A glycine, with no side chain to cover it, leaves an open spot on a helix of FliS, the flagellar export chaperone from Cellvibrionaceae. Around it lies the site for a 92-residue minibinder.

Target sequence: MSIAVTQAAVTMEDAGEELTPHQVIQLLLDGALERLDQAALQLRCGREQEAGKLMGKAIGIINGLRESLDFDRGGEMAVKLDTLYGYLIRRLSEAEVDTGEFVLAESCKMLGELKAGWDDMAA

Starting binder: SNIDKASNHMINIVRLFYLKIFMKVGDDELVRLFNELMAKFQEIKGRDLSREEKRELYLEAFREFARKVRELYDDPEIDRILKMMENVVRRF

Backbone model:
């Protein structure tokens, strides 16, 4: 096994806290999910402005994930993810007070399934 | 071109690390600074330059972004993320 494998291992060990792109995406998906869950809680408590702020942060994370897609290397998976992220952004952006809980539940389910699949992939 | 694909790969990784900072402090000024960096990276990417010349320009642009972010946020975790991002750009 080549020097490249040894250098990768040394880099991760030396940093102690250095993250791979796979791990960074795991954290971003968790962060978006947490914000959507908290938005749903705030909306049920009647705190619409706080729910909106949390939804806005989740949209920002999802849009950044979308913009980070590598269509040259990702093929059909990148196209599917682009479609999913675009759908989530549109749904969350269009949510109204009377549909917000449904939209948040739908979004949490879809993003949660994506994260589960992402976590199961080899890094 | 192969240089363009390498630029896109580097930019994507830099964006992923930026999102960790965004999750922590996510305000309008940080977003504005990152958008300025991305605009500079796209301009550099479009120039007819060697890979080594582009790397130096990418690194200069990133260091200016990092300097401004460090002025806004005195935070050891943000500093560590900025160092990881700089390493990504330096290895271009």
């Amino acid at each position: 096994m080549s020097i490249a494998v040894t250098q990768a291992a040394v880099t991760m060990e030396d940093a102690g806290e250095e993250l791979t792109p796979h791990q960074v995406i795991q954290l971003l998906l968790d962060g978006a999910l947490e914000r959507l869950d908290q938005a749903a809680l705030q909306l049920r408590c009647g705190r619409e402005q706080e729910a909106g702020k949390l939804m806005g942060k989740a949209i920002g994370i999802i849009n950044g994930l979308r913009e980070s897609l590598d269509f040259d290397r990702g093929g059909e998976m990148a196209v599917k993810l682009d479609t999913l992220y675009g759908y989530l952004i549109r749904r969350l952006s269009e949510a109204e007070v009377d549909t917000g809980e449904f939209v948040l539940a739908e979004s949490c389910k879809m993003l949660g399934e994506l994260k589960a699949g992402w976590d199961d992939m080899a890094a | 071109s192969n240089i363009d694909k390498a630029s896109n790969h580097m930019i994507n990784i830099v964006r992923l690390f930026y999102l960790k900072i965004f999750m922590k402090v996510g305000d309008d000024e940080l977003v504005r600074l990152f958008n300025e960096l991305m605009a500079k990276f796209q301009e550099i990417k479009g120039r007819d330059l060697s890979r080594e010349e582009k790397r130096e320009l990418y690194l200069e642009a990133f260091r200016e972004f990092a300097r401004k972010v460090r002025e806004l946020y005195d935070d050891p975790e943000i500093d560590r993320i900025l160092k990881m991002m700089e390493n990504v750009v330096r290895r271009f």

That glycine is the target's G64. Nearby are the nonpolar V24, I25, L28 and I61 and the polar E67 and S68, which the binder meets with its first helix, while its fourth helix approaches E17. All structures and binding effects here are computed, not measured, and may be mistaken. Each round mutates the best design so far, the incumbent, and is judged against it.

## Round 1: K5->P

The binder with K5->P ranks level with the starting design. The lysine only grazes target D72, and the proline keeps no consistent contact, so there is apparently little to lose. The incumbent stays.

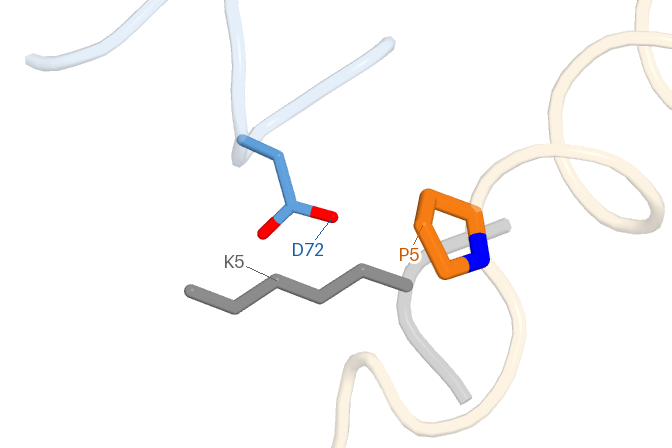
Binder K5->P near target D72, with the old side chain gray, the new one orange and target residues blue. Each close-up shows one of several predicted models, with close polar atoms joined by dashes; the discussion ignores those that don't recur across predictions.

## Round 2: L16->M

L16->M is predicted to bind more weakly. Binder L16, in the first helix, rests against target I25 and S68; with methionine, the complex cannot be placed reliably. Both residues are hydrophobic, so leucine's compact, branched shape may be what matters. Leucine is kept.

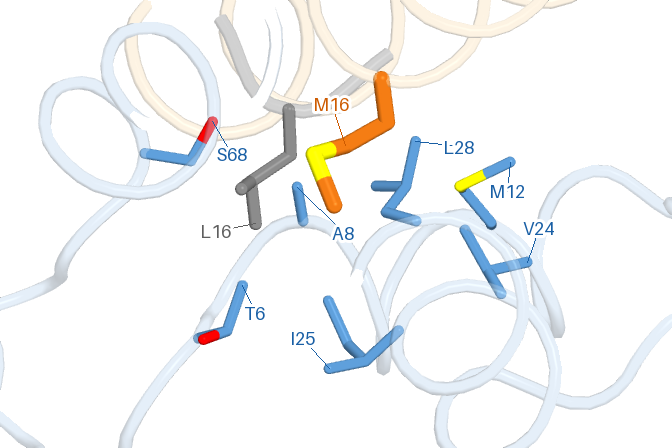
Binder L16->M among target V24, I25, L28 and S68.

## Round 3: F22->V

With F22->V, the modelled interaction gets weaker. The binder's ring lies over target G60 and I61, whereas the valine variant yields no dependable arrangement. A glycine exposes flat helix surface that a ring can cover and a short valine probably cannot reach. F22 stays.

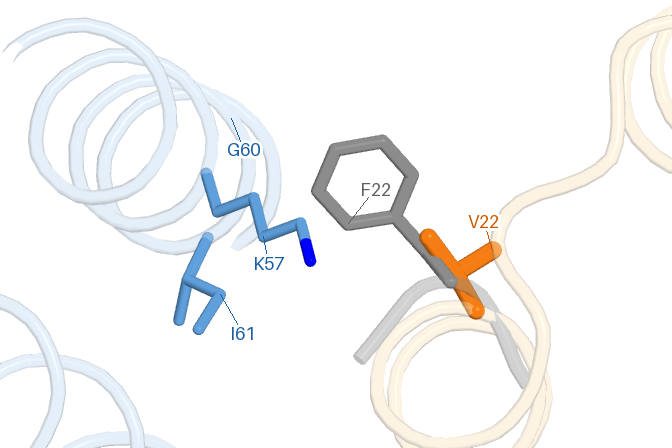
Binder F22->V beside target K57, G60 and I61.

## Round 4: R80->I

R80->I makes no appreciable difference to the prediction. On the binder's fourth helix, a salt bridge to target E17 gives way to simple packing against that residue, and binder R15 loses its hydrogen bond to the target's E67 backbone. Neither polar link seems essential, and the mutation is not adopted.

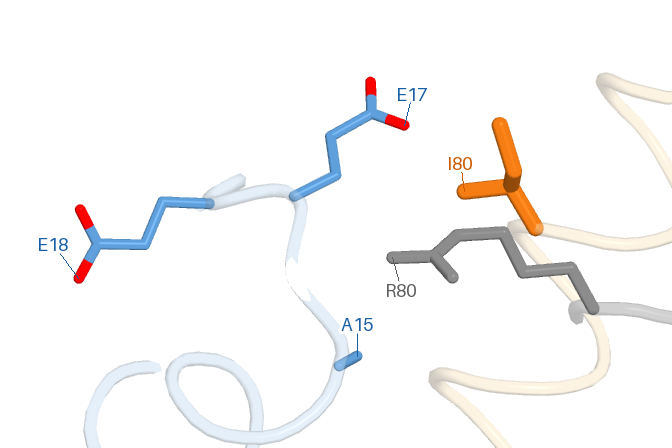
Binder R80->I near target A15, E17 and E18.

## Round 5: L16->A

The L16->A variant comes out behind in the prediction. Leucine's contacts with target I25 and S68 are replaced by an uncertain binding mode. Alanine presumably leaves a gap, and since methionine also fares worse, the position appears to need both bulk and the proper shape. L16 remains.

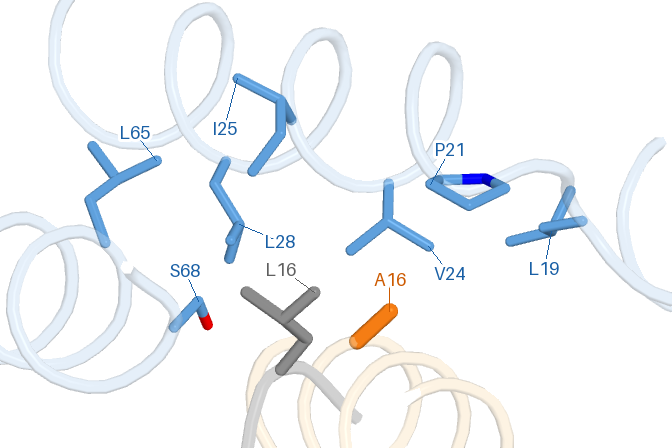
Binder L16->A among target V24, I25, L28, L65 and S68.

## Round 6: N12->E

N12->E is expected to be a weaker binder. The binder's asparagine touches target S68 and hydrogen-bonds to its backbone; with glutamate, no trustworthy complex emerges. Glutamate is longer, cannot donate a hydrogen bond and brings negative charge near target E67 and D70, any of which could contribute. The incumbent holds.

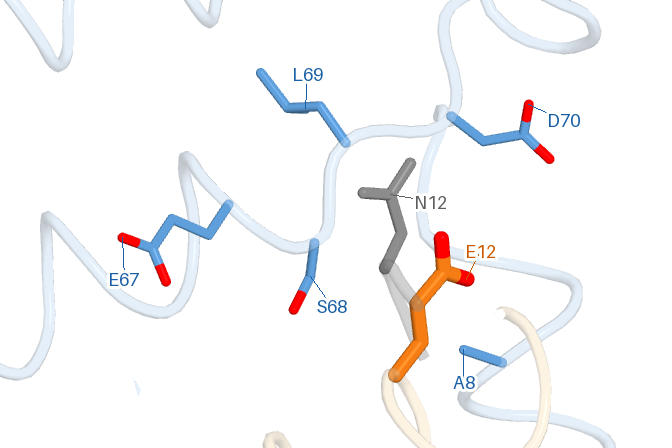
Binder N12->E beside target E67, S68, L69 and D70.

## Round 7: M84->I

M84->I ranks higher and becomes the incumbent. From the binder's fourth helix, methionine brushes target E17 and L19, while isoleucine makes only a glancing contact with target A15. Such faint contacts do not explain the gain.

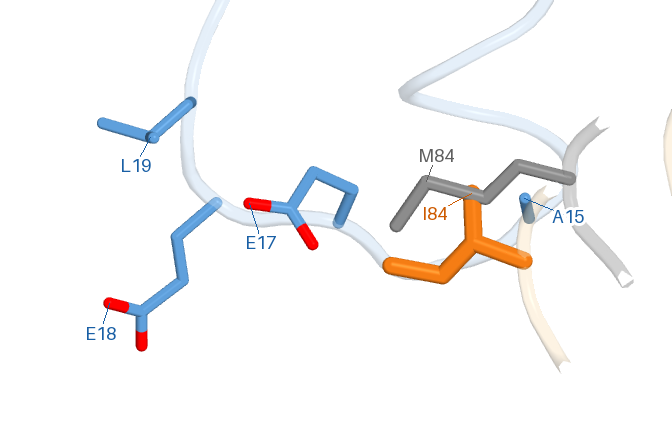
Binder M84->I near target A15, E17, E18 and L19.

## Round 8: K20->L

K20->L is predicted to bind much more tightly. Lysine, in the binder's first helix, meets only target V24, but leucine nestles against V24, L27 and L28. This patch is wholly nonpolar, so the likely benefit is better hydrophobic packing without a charge that needs water. The new incumbent carries L20 and I84.

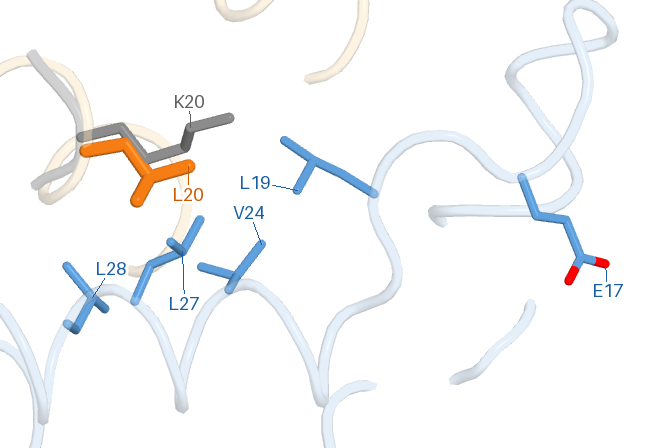
Binder K20->L against target V24, L27 and L28.

## Round 9: K5->P

Tried on this incumbent, K5->P leaves the predicted binding essentially unchanged. Lysine now lies against target D72, and proline only skims it. The contact seems to contribute little in either background, and K5 is retained.

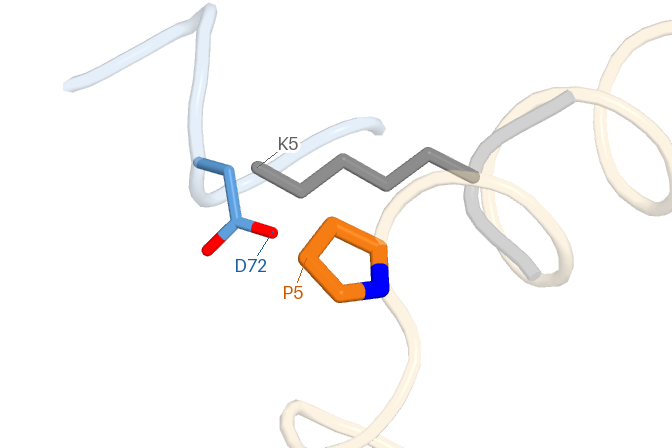
Binder K5->P next to target D72.

## Round 10: H9->R

H9->R ranks alongside the incumbent. Histidine, in the binder's first helix, touches and hydrogen-bonds to target R73. Arginine keeps the touch, loses the bond and sets two positive charges close together. The binder also settles differently, which may offset the expected repulsion. H9 stays.

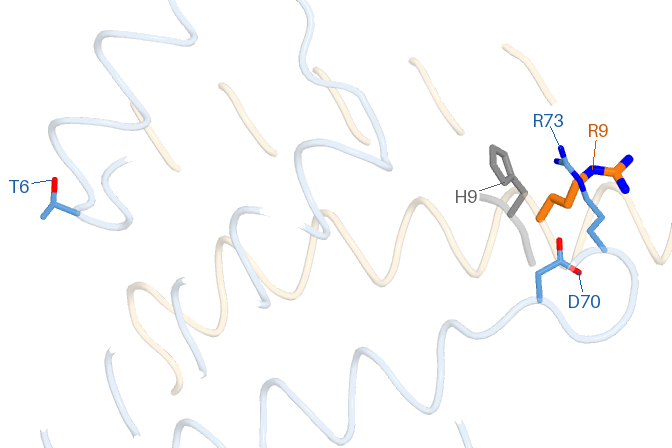
Binder H9->R near target T6, D70 and R73.

## Round 11: L19->F

The binder's L19->F comes out far behind in the prediction. Both side chains contact target L28 and G64. Elsewhere, binder N12 loses its hydrogen bond to the target's S68 backbone, while binder R15 gains one to the E67 backbone. The ring may be too large for the space over the glycine, disturbing how the helix sits. Leucine is kept.

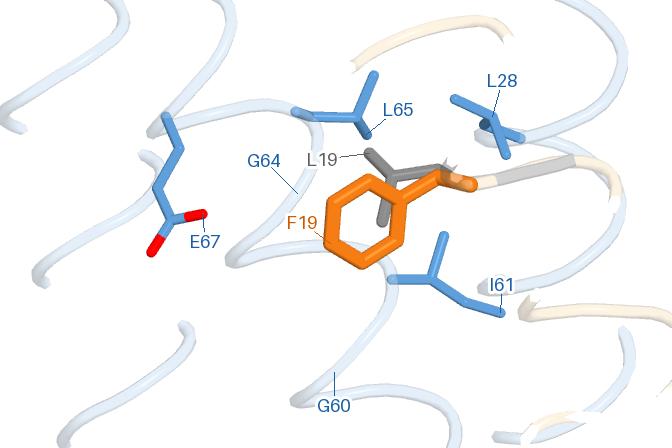
Binder L19->F among target L28, I61, G64 and L65.

## Round 12: F22->V

On the current incumbent, F22->V again ranks lower. The binder's phenylalanine spans target K57, G60 and I61, whereas valine maintains no lasting contact. This supports the inference from round 3 that valine is too short, and F22 remains.

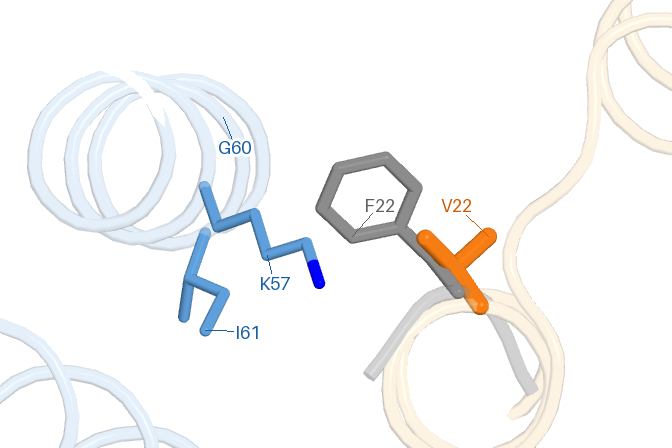
Binder F22->V opposite target K57, G60 and I61.

## Round 13: N12->Y

The modelled interaction weakens with N12->Y. The binder's asparagine hydrogen-bonds to the backbone of target S68 and L69; tyrosine still leans on S68 but makes neither bond. Together with the glutamate result, this suggests that a short amide suits the backbone where this target helix ends. N12 is retained.

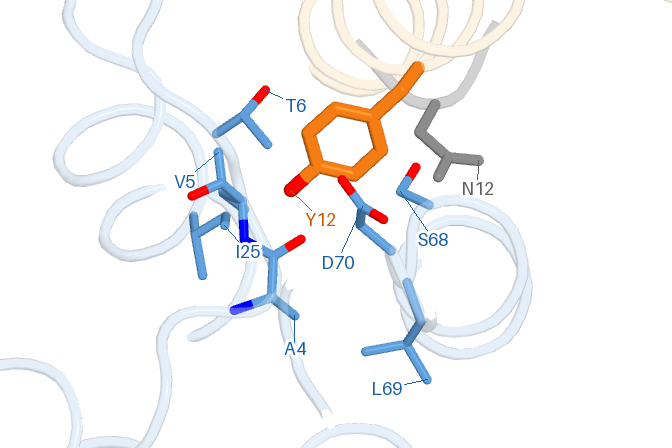
Binder N12->Y near target I25, S68, L69 and D70.

## Round 14: M23->L

M23->L comes out even in the prediction. Methionine, in the binder's first helix, contacts target L28, G31, R35 and I61, and its backbone hydrogen-bonds to R35. Leucine gives up L28, keeps the rest and adds a backbone hydrogen bond to target K57. The exchange looks balanced, and the incumbent keeps M23.

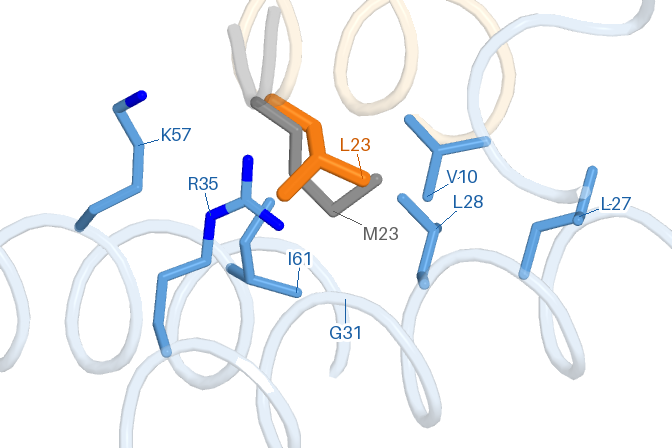
Binder M23->L among target L28, G31, R35, K57 and I61.

## Round 15: I13->E

I13->E is expected to bind about as well as the incumbent. Isoleucine, in the binder's first helix, sits against target A9; glutamate just reaches target P21, and the binder moves on the site. Tolerance of a charge suggests that this position is not tightly buried. The mutation is not carried forward.

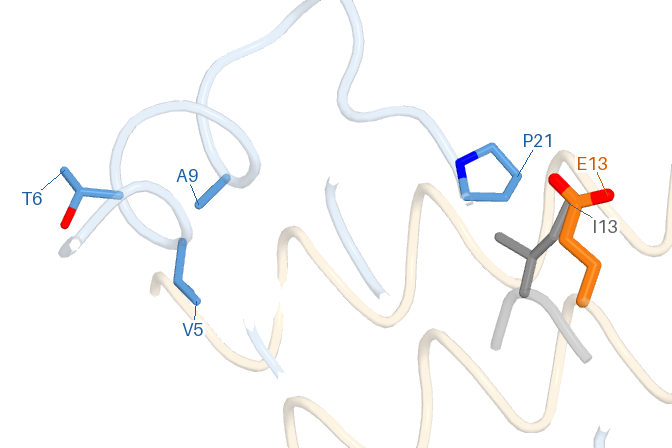
Binder I13->E near target A9 and P21.

## Round 16: I84->Q

I84->Q is predicted to bind more tightly and takes over as incumbent. Isoleucine has no persistent target contact here, but glutamine lies against target E18 and hydrogen-bonds to the backbone of target L19. Binder R91 also gains a salt bridge to E18. An amide can pair with exposed loop backbone as methionine and isoleucine side chains cannot, which plausibly helps secure the fourth helix.

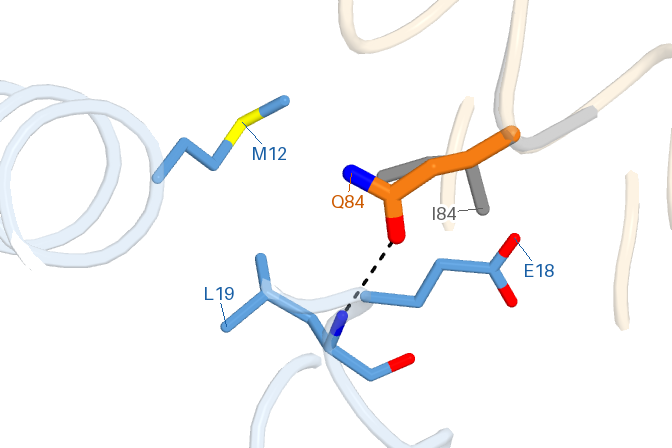
Binder I84->Q near target M12, E18 and L19, with the old binder laid onto the new pose.

## The resulting design

The best design overall differs from the start by K20->L/M84->Q. It ranks far higher, and its interface is predicted with confidence.

Final binder: SNIDKASNHMINIVRLFYLLIFMKVGDDELVRLFNELMAKFQEIKGRDLSREEKRELYLEAFREFARKVRELYDDPEIDRILKQMENVVRRF

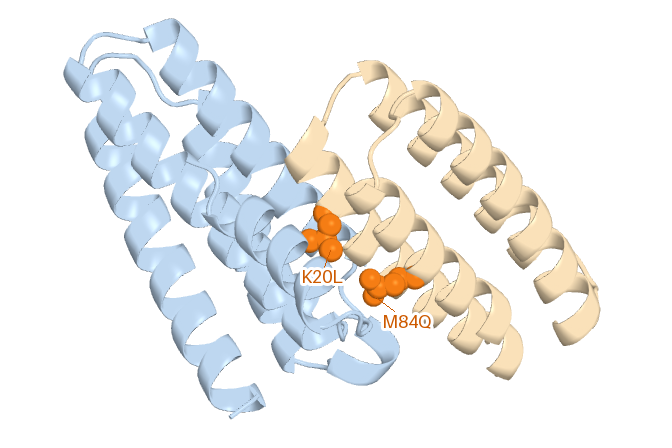
The final complex, with the target pale blue, the binder pale orange and side chains that differ from the start as orange spheres.

## What this target asks of a binder

The predictions favor a helix with well-fitted hydrophobic side chains. Binder position 20 prefers leucine to lysine against target V24, L27 and L28, the largest gain seen. Leucine also suits binder position 16, against target I25 and S68, and position 19, over target L28 and G64. Binder F22 supplies a ring to cover target G60 and I61, while position 23 accepts methionine or leucine.

Beside this core, the predictions favor amides that reach the target's backbone: binder N12 at S68, and binder Q84 at the loop containing E18 and L19. In the final model, binder N87 and R91 also engage target E18, and binder R15 forms a salt bridge with target E67, though none of these is mutated to test its worth. Binder positions 5, 9, 13 and 80 tolerate the substitutions tried.

The changes to avoid, by these predictions, are methionine or alanine at binder position 16, valine at 22, glutamate or tyrosine at 12 and, above all, phenylalanine at 19. Hydrophobic surface appears to help only where its size and shape match the space available.